User: The target, an ArsR family transcriptional regulator from a Burkholderiaceae bacterium, is: MKLQCKHIPTRPILEFIGSFNGEWCFTFHNHERSVFNVIGDIPWNLALAKMRSLIRRGLVSGCGCGCRGDFVLTEKGKAYLNEAQ
The starting binder, a nanobody numbered sequentially along its chain, is: EVQLVESGGGLVQAGGFLRLSCELRGSTSNFRFRAWFRQAPGKEREFVAGMDWKTYYAEFVKGRFTISRDNAKSTVYLQMSSLKPEDTAIYFCARPLIAVEEFREEDFVYWGRGTQVTVSS

A model of the two together, with the target as the first chain:
């Protein structure tokens, strides 16, 4: 099966972003707060597509351009994490 | 090619200590997830501990094992203490392709050869 954006779980990404208490997360390589540390060993464009999906769903605020990201949880993203699994 | 190399296994007395090491070779990815599984004779492989930005432990660990990392060496450690005979198993290092939620064996695509841990009574 070809790996697609929908196969990448949402909760681990939101938990990572939320752990920094409102400080921005990024798309930078070799940065402590890079979302690429937690998404997977996958093509960069696929990981970025996942981030665009989270932004489109209103779970994450930031930029899906691939430059910086500046990702933070929205209130909807925080509510997602508080839901029972 | 991605390779996981375990070391540090051996024979110890009950109540003893071991530190297992798992070195990642051949990867340029910043994806940090590494996990330890174990398999006792005649049993299925089971999750022991894992680490990405935070740590995860199976319930049977009960504070006896600690997972840690040294990013400069691309190495993850499992510090094992208060060892019991039932901890006797081959311990495997594993890495998934993408983030995981439930630490199932089938979600991990890279596996080391394993290192034997034997705890005598």
């Amino acid at each position: 099966m070809k790996l697609q954006c929908k196969h990448i779980p949402t909760r681990p990404i939101l938990e990572f972003i939320g752990s920094f208490n409102g400080e921005w997360c990024f798309t930078f390589h070799n940065h402590e707060r890079s979302v690429f540390n937690v998404i997977g060993d996958i093509p960069w464009n696929l990981a970025l597509a996942k981030m665009r999906s989270l932004i489109r769903r209103g779970l994450v605020s930031g930029c899906g351009c691939g430059c910086r990201g500046d990702f933070v949880l929205t209130e909807k993203g925080k509510a997602y994490l508080n839901e029972a699994q | 090619e991605v390779q996981l190399v375990e070391s540090g296994g051996g024979l110890v007395q009950a109540g003893g200590f071991l530190r297992l090491s798992c070195e990642l070779r051949g990867s340029t990815s910043n994806f940090r997830f590494r996990a330890w599984f174990r398999q006792a004779p005649g049993k299925e492989r089971e999750f022991v501990a894992g680490m990405d930005w935070k740590t995860y432990y199976a319930e049977f660990v009960k504070g006896r094992f600690t997972i840690s990392r040294d990013n400069a060496k691309s190495t993850v450690y499992l510090q094992m203490s208060s060892l019991k005979p039932e901890d006797t198993a081959i311990y495997f290092c594993a890495r998934p392709l993408i983030a995981v939620e439930e630490f199932r064996e089938e979600d991990f695509v890279y596996w080391g050869r394993g290192t034997q841990v034997t705890v005598s009574s």
Where do they meet?

Reply: CDR1 lies along target residues Asn37 to Asp41, CDR2 meets the helix bearing Glu15 and Phe16, and CDR3 reaches Leu3, Ile8, Pro9, Pro12, Ile39 and Asp41. All structures and binding changes here are predictions, not measurements.

User: Rate p.Ile98Leu as a modification to the binder's binding.

Reply: Harmful, most likely. This CDR3 residue keeps target Ile8 but trades Leu3 for Ile42. Both side chains are hydrophobic, and the contacts don't explain the loss.

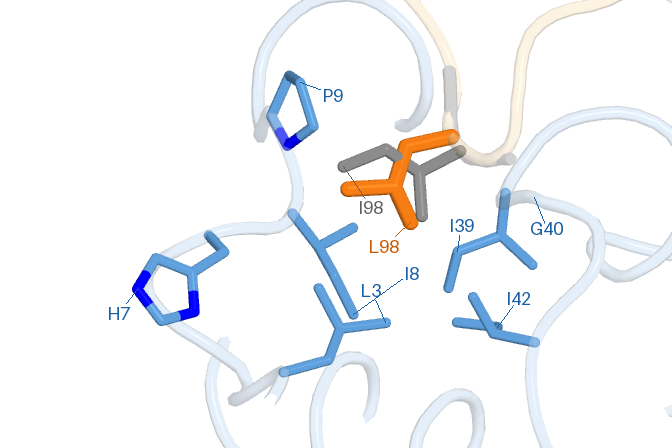
Mutation p.Ile98Leu near target Leu3, Ile8 and Ile42, with the old side chain gray, the new orange and the target blue. The close-ups each come from a single predicted structure, whose polar contacts are dashed; some don't hold up in repeat predictions, and the text doesn't count them.

User: Is p.Ala99Val + p.Asp107Asn predicted to be the better binder?

Reply: Yes, predicted better, so it becomes the parent. In CDR3, Val99 keeps alanine's Pro12 contact and backbone hydrogen bond to target Ile39, adding packing against Pro9, Val38 and Ile39. Residue 107 has no steady contact either way. Fuller hydrophobic packing plausibly helps, though neither mutation is isolated.

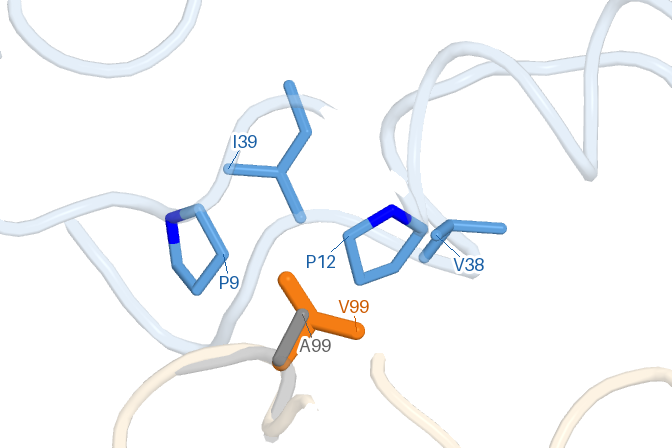
Mutation p.Ala99Val among target Pro9, Pro12, Val38 and Ile39.

User: Should p.Ser29Thr + p.Phe33Ile + p.Ile98Leu + p.Val99Ile bind more tightly than the parent?

Reply: Yes, it is predicted to, and all four carry forward. In CDR1, Thr29 hydrogen-bonds to target Asp41, which serine simply rested against, and Ile33 reaches Val38, where phenylalanine had no steady contact. Leu98 adds target Pro9 and Ile42, and Ile99 adds Ile13. No single mutation can take the credit, especially as Leu98 alone did worse earlier.

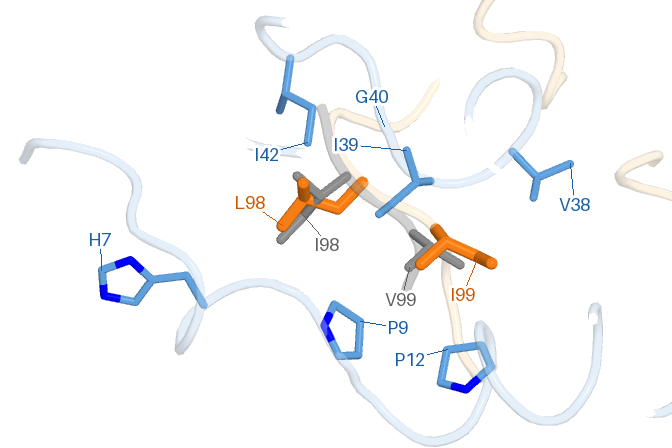
Mutations p.Val99Ile and p.Ile98Leu near target Pro9, Pro12, Ile39 and Ile42.

User: How does p.Arg95Ile + p.Leu98Ile rate?

Reply: Very harmful, most likely. CDR3 residue 95 loses its salt bridge to target Asp41, and residue 98 gives up Leu3, Pro9 and Ile42, keeping only Ile8. Either loss could contribute.

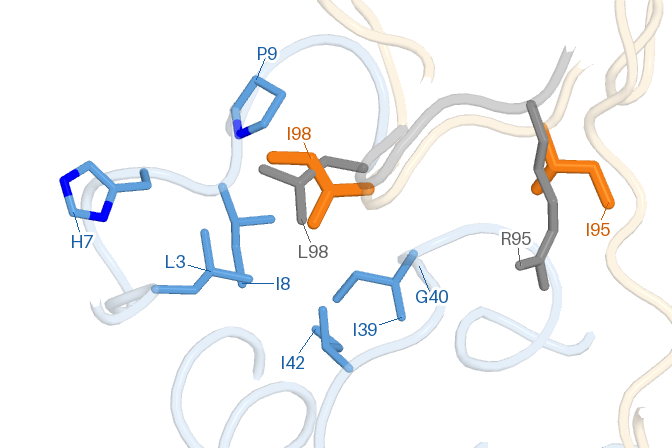
Mutations p.Leu98Ile and p.Arg95Ile, with target Leu3, Ile8, Pro9 and Ile42.

User: Is p.Arg32Tyr predicted to be better?

Reply: Yes, predicted better, making it the new parent. Tyr32 in CDR1 keeps arginine's packing and backbone hydrogen bond with target Asn37, and also reaches Val38. An aromatic ring probably covers that nonpolar side chain better than flexible, charged arginine.

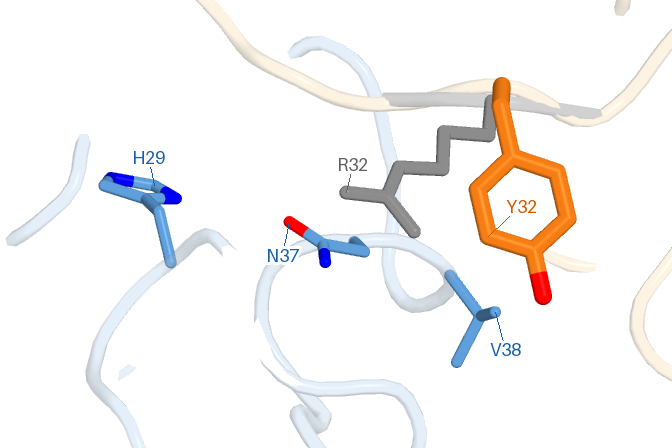
Mutation p.Arg32Tyr beside target His29, Asn37 and Val38.

User: Would p.Phe31Asp + p.Tyr32Gln + p.Ile33Leu + p.Glu101Lys bind more tightly?

Reply: No; predicted binding is far weaker, with no reliable placement on the target. The parent's Phe31 spans target Val38 to Asp41, so aspartate there would remove a broad nonpolar surface and risk charge repulsion. The other mutations may contribute too.

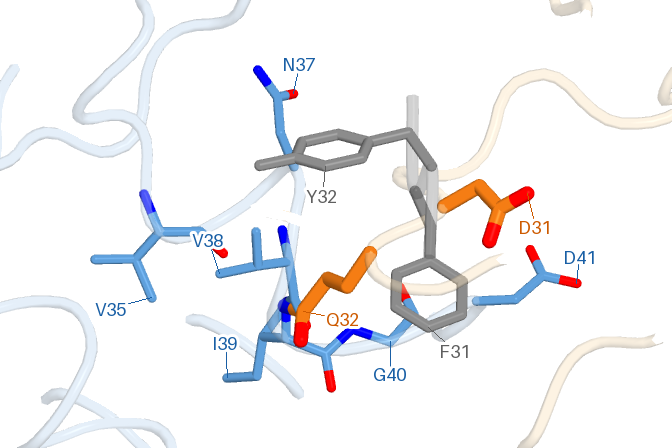
Mutations p.Phe31Asp and p.Tyr32Gln laid onto the parent's pose, near target Asn37 to Asp41.

User: Rate p.Phe31Asp + p.Tyr32Gly + p.Leu97Pro + p.Leu98Met.

Reply: Severely harmful, most likely, and the binding mode is uncertain. Both CDR1 rings disappear. Leu97 in CDR3 also had a backbone hydrogen bond with target Asp41, which proline, lacking an amide hydrogen, might disrupt.

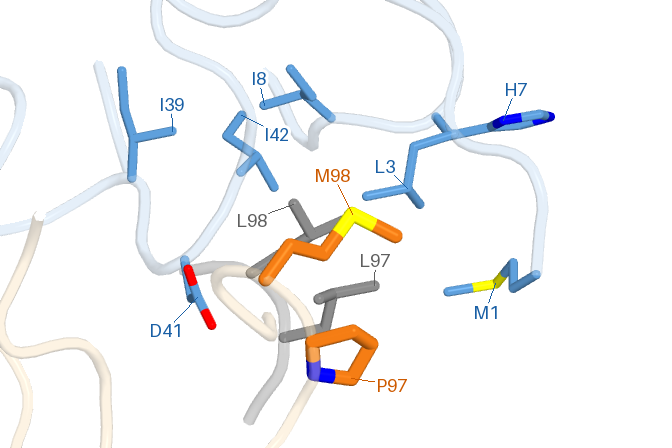
Mutations p.Leu98Met and p.Leu97Pro near target Leu3, Ile8, Asp41 and Ile42.

User: Is p.Phe31Val + p.Tyr110Phe the better binder in the predictions?

Reply: No, predicted far worse. Val31 only grazes target Asn37, abandoning Val38 to Asp41. Binder Tyr110 merely brushed Asp41, and phenylalanine makes no steady contact, so the lost ring at 31 is the likelier cause.

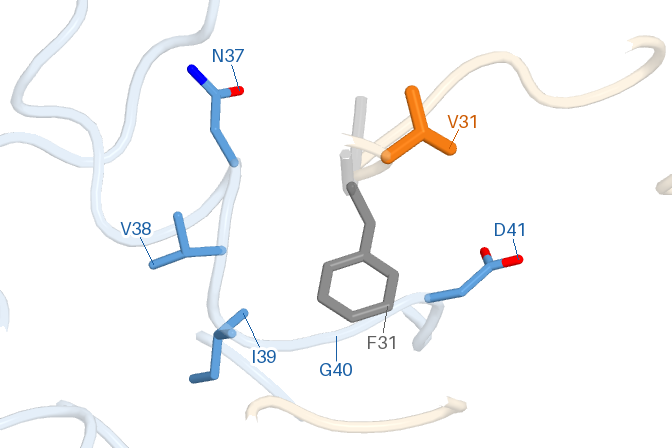
Mutation p.Phe31Val beside target Asn37 to Asp41.

User: Is tighter binding expected from p.Ile33Asp?

Reply: No; modelled binding is much weaker. Isoleucine sat against target Val38, which aspartate hardly reaches. Binder Thr29 and Tyr32 also lose their hydrogen bonds to target Asp41 and Asn37, suggesting that a charge beside this nonpolar spot unsettles CDR1.

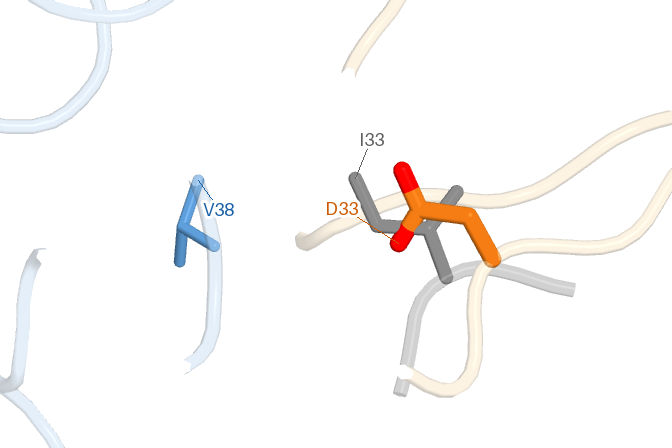
Mutation p.Ile33Asp beside target Val38.

User: How would you rate p.Ile33Leu + p.Ile99Gly?

Reply: Very harmful, most likely, with no dependable pose. Glycine has no side chain to fill Ile99's place among target Pro9, Pro12, Ile13, Val38 and Ile39. That looks more damaging than leucine at 33, but they aren't separated.

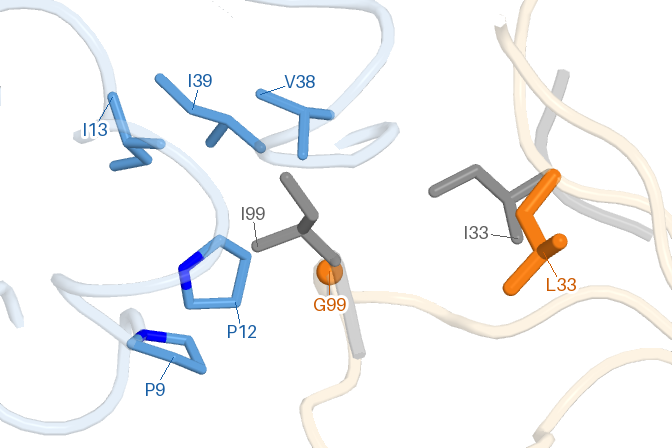
Mutations p.Ile99Gly and p.Ile33Leu with target Pro12, Ile13, Val38 and Ile39.

User: Is p.Tyr32His + p.Arg95Ile predicted to beat the parent?

Reply: No, predicted much worse. His32 still touches target Asn37 and Val38 but loses the backbone hydrogen bond. Ile95 drops the salt bridge to Asp41, and binder Thr29 loses its hydrogen bond there too.

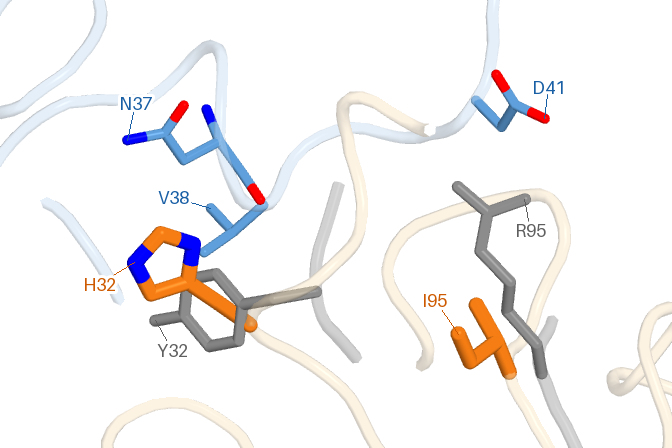
Mutations p.Tyr32His and p.Arg95Ile with target Asn37, Val38 and Asp41.

User: Should p.Ile33Arg + p.Glu101His bind more tightly?

Reply: No; computed binding is far weaker. Arg33 leaves target Val38, while residue 101 in CDR3 exchanges Pro12 for a glancing contact with Glu15. Binder Ile99 also loses Pro9 and Ile13. Charge at 33 again looks unsuitable, though here it isn't isolated.

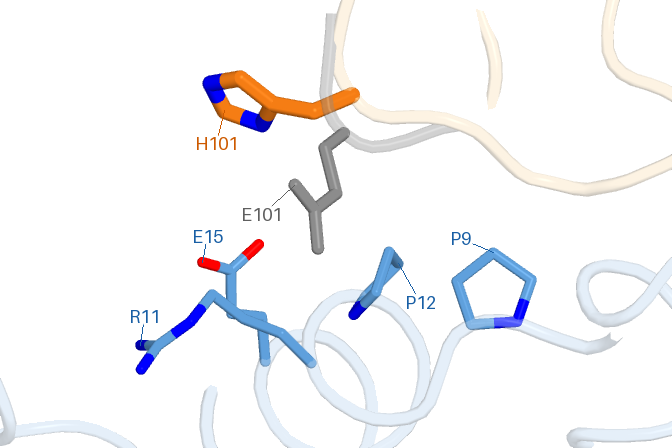
Mutation p.Glu101His near target Pro9, Pro12 and Glu15.

User: Rate p.Arg95Ser.

Reply: Neutral, most likely, so the parent stays. The salt bridge to target Asp41 goes, while binder Ser27 gains a hydrogen bond to that residue, perhaps compensating. Losing the bridge therefore seems insufficient to explain the two Ile95 mutants.

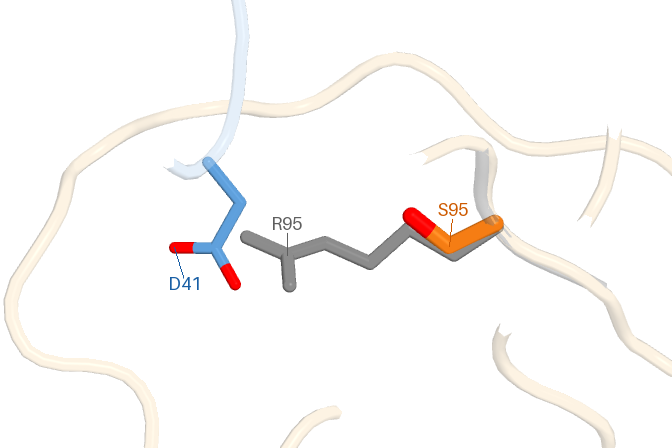
Mutation p.Arg95Ser near target Asp41.

User: Is p.Phe31Leu + p.Leu98Ile predicted to be better?

Reply: No, predicted far worse. Leu31 keeps target Val38 and Gly40 and gains a backbone hydrogen bond with Asn37, but loses Ile39 and Asp41. Ile98 only skims leucine's former partners. Shape apparently matters beyond hydrophobicity.

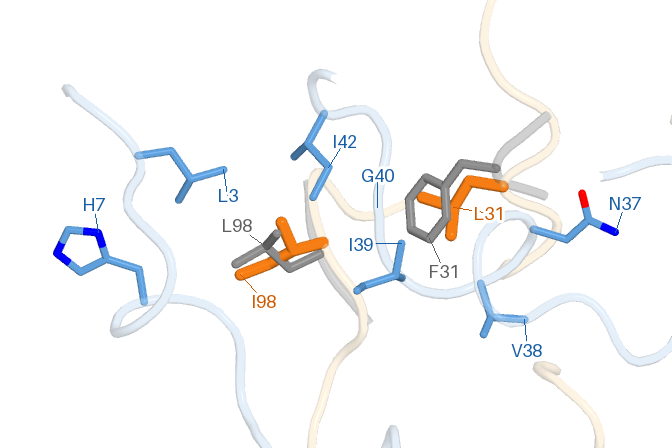
Mutations p.Leu98Ile and p.Phe31Leu near target Leu3, Val38, Gly40 and Ile42.

User: Would p.Tyr32His + p.Ile33Leu + p.Ile99Ser + p.Tyr110Phe bind more tightly?

Reply: No; it is predicted to bind far more weakly, and its position is unresolved. Small, polar serine seems a poor match for Ile99's hydrophobic surroundings, and both CDR1 substitutions alter residues touching target Val38.

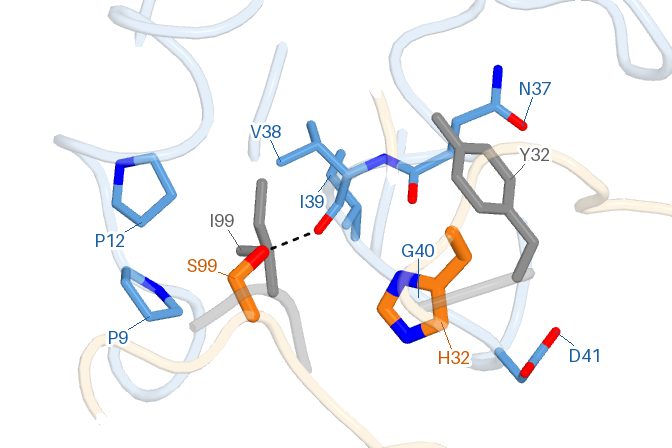
Mutations p.Ile99Ser and p.Tyr32His near target Pro12, Asn37, Val38 and Ile39.

User: How does p.Tyr32Arg + p.Leu98Ile rate?

Reply: Harmful, most likely. Arg32 holds target Asn37 but loses Val38, as does binder Ile33, and Ile98 retains only Ile8. This fits tyrosine's earlier advantage, leaving the share of residue 98 unclear.

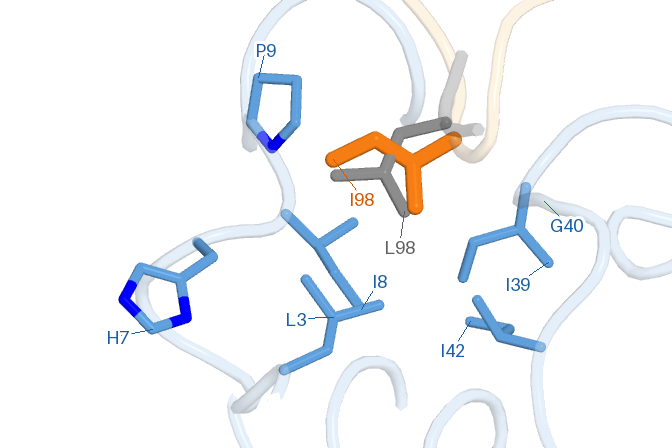
Mutation p.Leu98Ile near target Leu3, Ile8, Pro9 and Ile42.

User: Is p.Phe31Leu + p.Leu97Ile + p.Leu98Pro + p.Ile99Tyr predicted to be better?

Reply: No, predicted much worse, without a trustworthy pose. Proline may distort CDR3, and tyrosine may be too bulky for the space by target Pro12 and Ile39. Phe31's ring is gone as well.

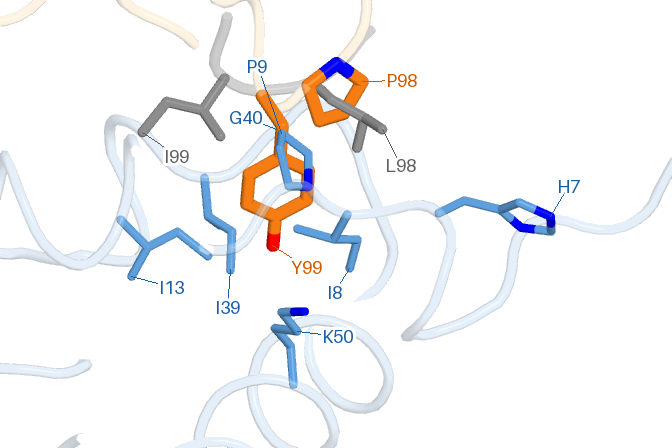
Mutations p.Ile99Tyr and p.Leu98Pro laid onto the parent's pose, near target Ile8, Pro9, Ile13 and Ile39.

User: Is p.Ser27Lys + p.Phe31Thr + p.Trp53Phe + p.Arg95Asn expected to bind more tightly?

Reply: No; expected binding is far weaker. Thr31 just brushes target Asn37, and residues 27 and 95 lose touch with Asp41. In CDR2, Phe53 keeps target Glu15 and Phe16 but swaps Val38 for Ser19. Binder Ile33 also leaves Val38, so uncovering that residue may be part of the cost.

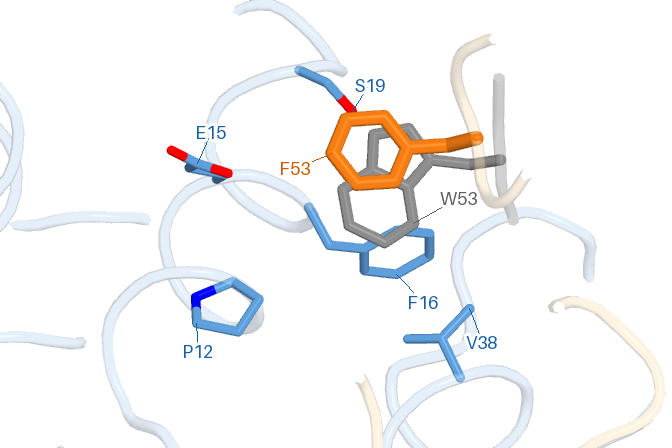
Mutation p.Trp53Phe near target Glu15, Phe16, Ser19 and Val38.

User: Rate p.Asn30Asp + p.Phe31Val + p.Tyr32Ile + p.Ile99Val.

Reply: Very harmful, most likely, and it cannot be placed reliably. Binder Asn30 had hydrogen-bonded to target His29, and both neighbouring rings are removed. Val99 worked in an earlier parent, so the CDR1 mutations are likelier causes.

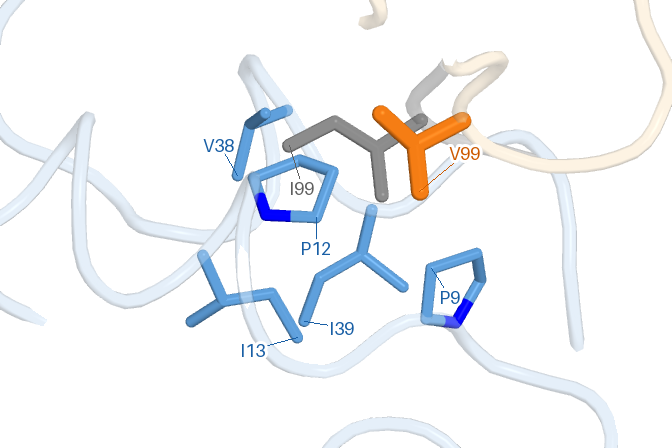
Mutation p.Ile99Val among target Pro9, Pro12, Ile13, Val38 and Ile39.

User: Which design is best overall?

Reply: The standing parent, p.Ser29Thr + p.Arg32Tyr + p.Phe33Ile + p.Ile98Leu + p.Ala99Ile + p.Asp107Asn, is predicted to bind far better than the start, with a confidently modelled interface.
Its sequence is: EVQLVESGGGLVQAGGFLRLSCELRGSTTNFYIRAWFRQAPGKEREFVAGMDWKTYYAEFVKGRFTISRDNAKSTVYLQMSSLKPEDTAIYFCARPLLIVEEFREENFVYWGRGTQVTVSS

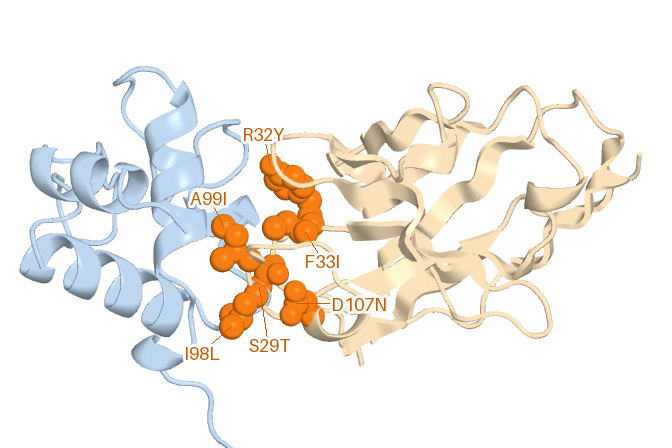
The whole final complex, target pale blue and binder pale orange, with side chains that differ from the start as orange spheres.

User: What does this target want from a binder?

Reply: The predictions favor close nonpolar cover of target Val38, Ile39 and the patch around Pro9 and Pro12. In the binder, that means aromatic Phe31 and Tyr32, hydrophobic Ile33 and a branched aliphatic residue at 99, with Trp53 against the target helix. Leu98 fits the final combination, though it did worse alone.

Backbone hydrogen bonds from binder residues 32, 97 and 99 to target Asn37, Asp41 and Ile39 frame this packing. Target Asp41 also has polar partners in Thr29 and Arg95, although serine can replace that arginine.

The predictions disfavor charge at 33, most clearly aspartate, and arginine in place of Tyr32. Losing the ring at 31, placing glycine, serine or tyrosine at 99, and putting proline at 97 or 98 also look worth avoiding, though those appear only alongside other mutations.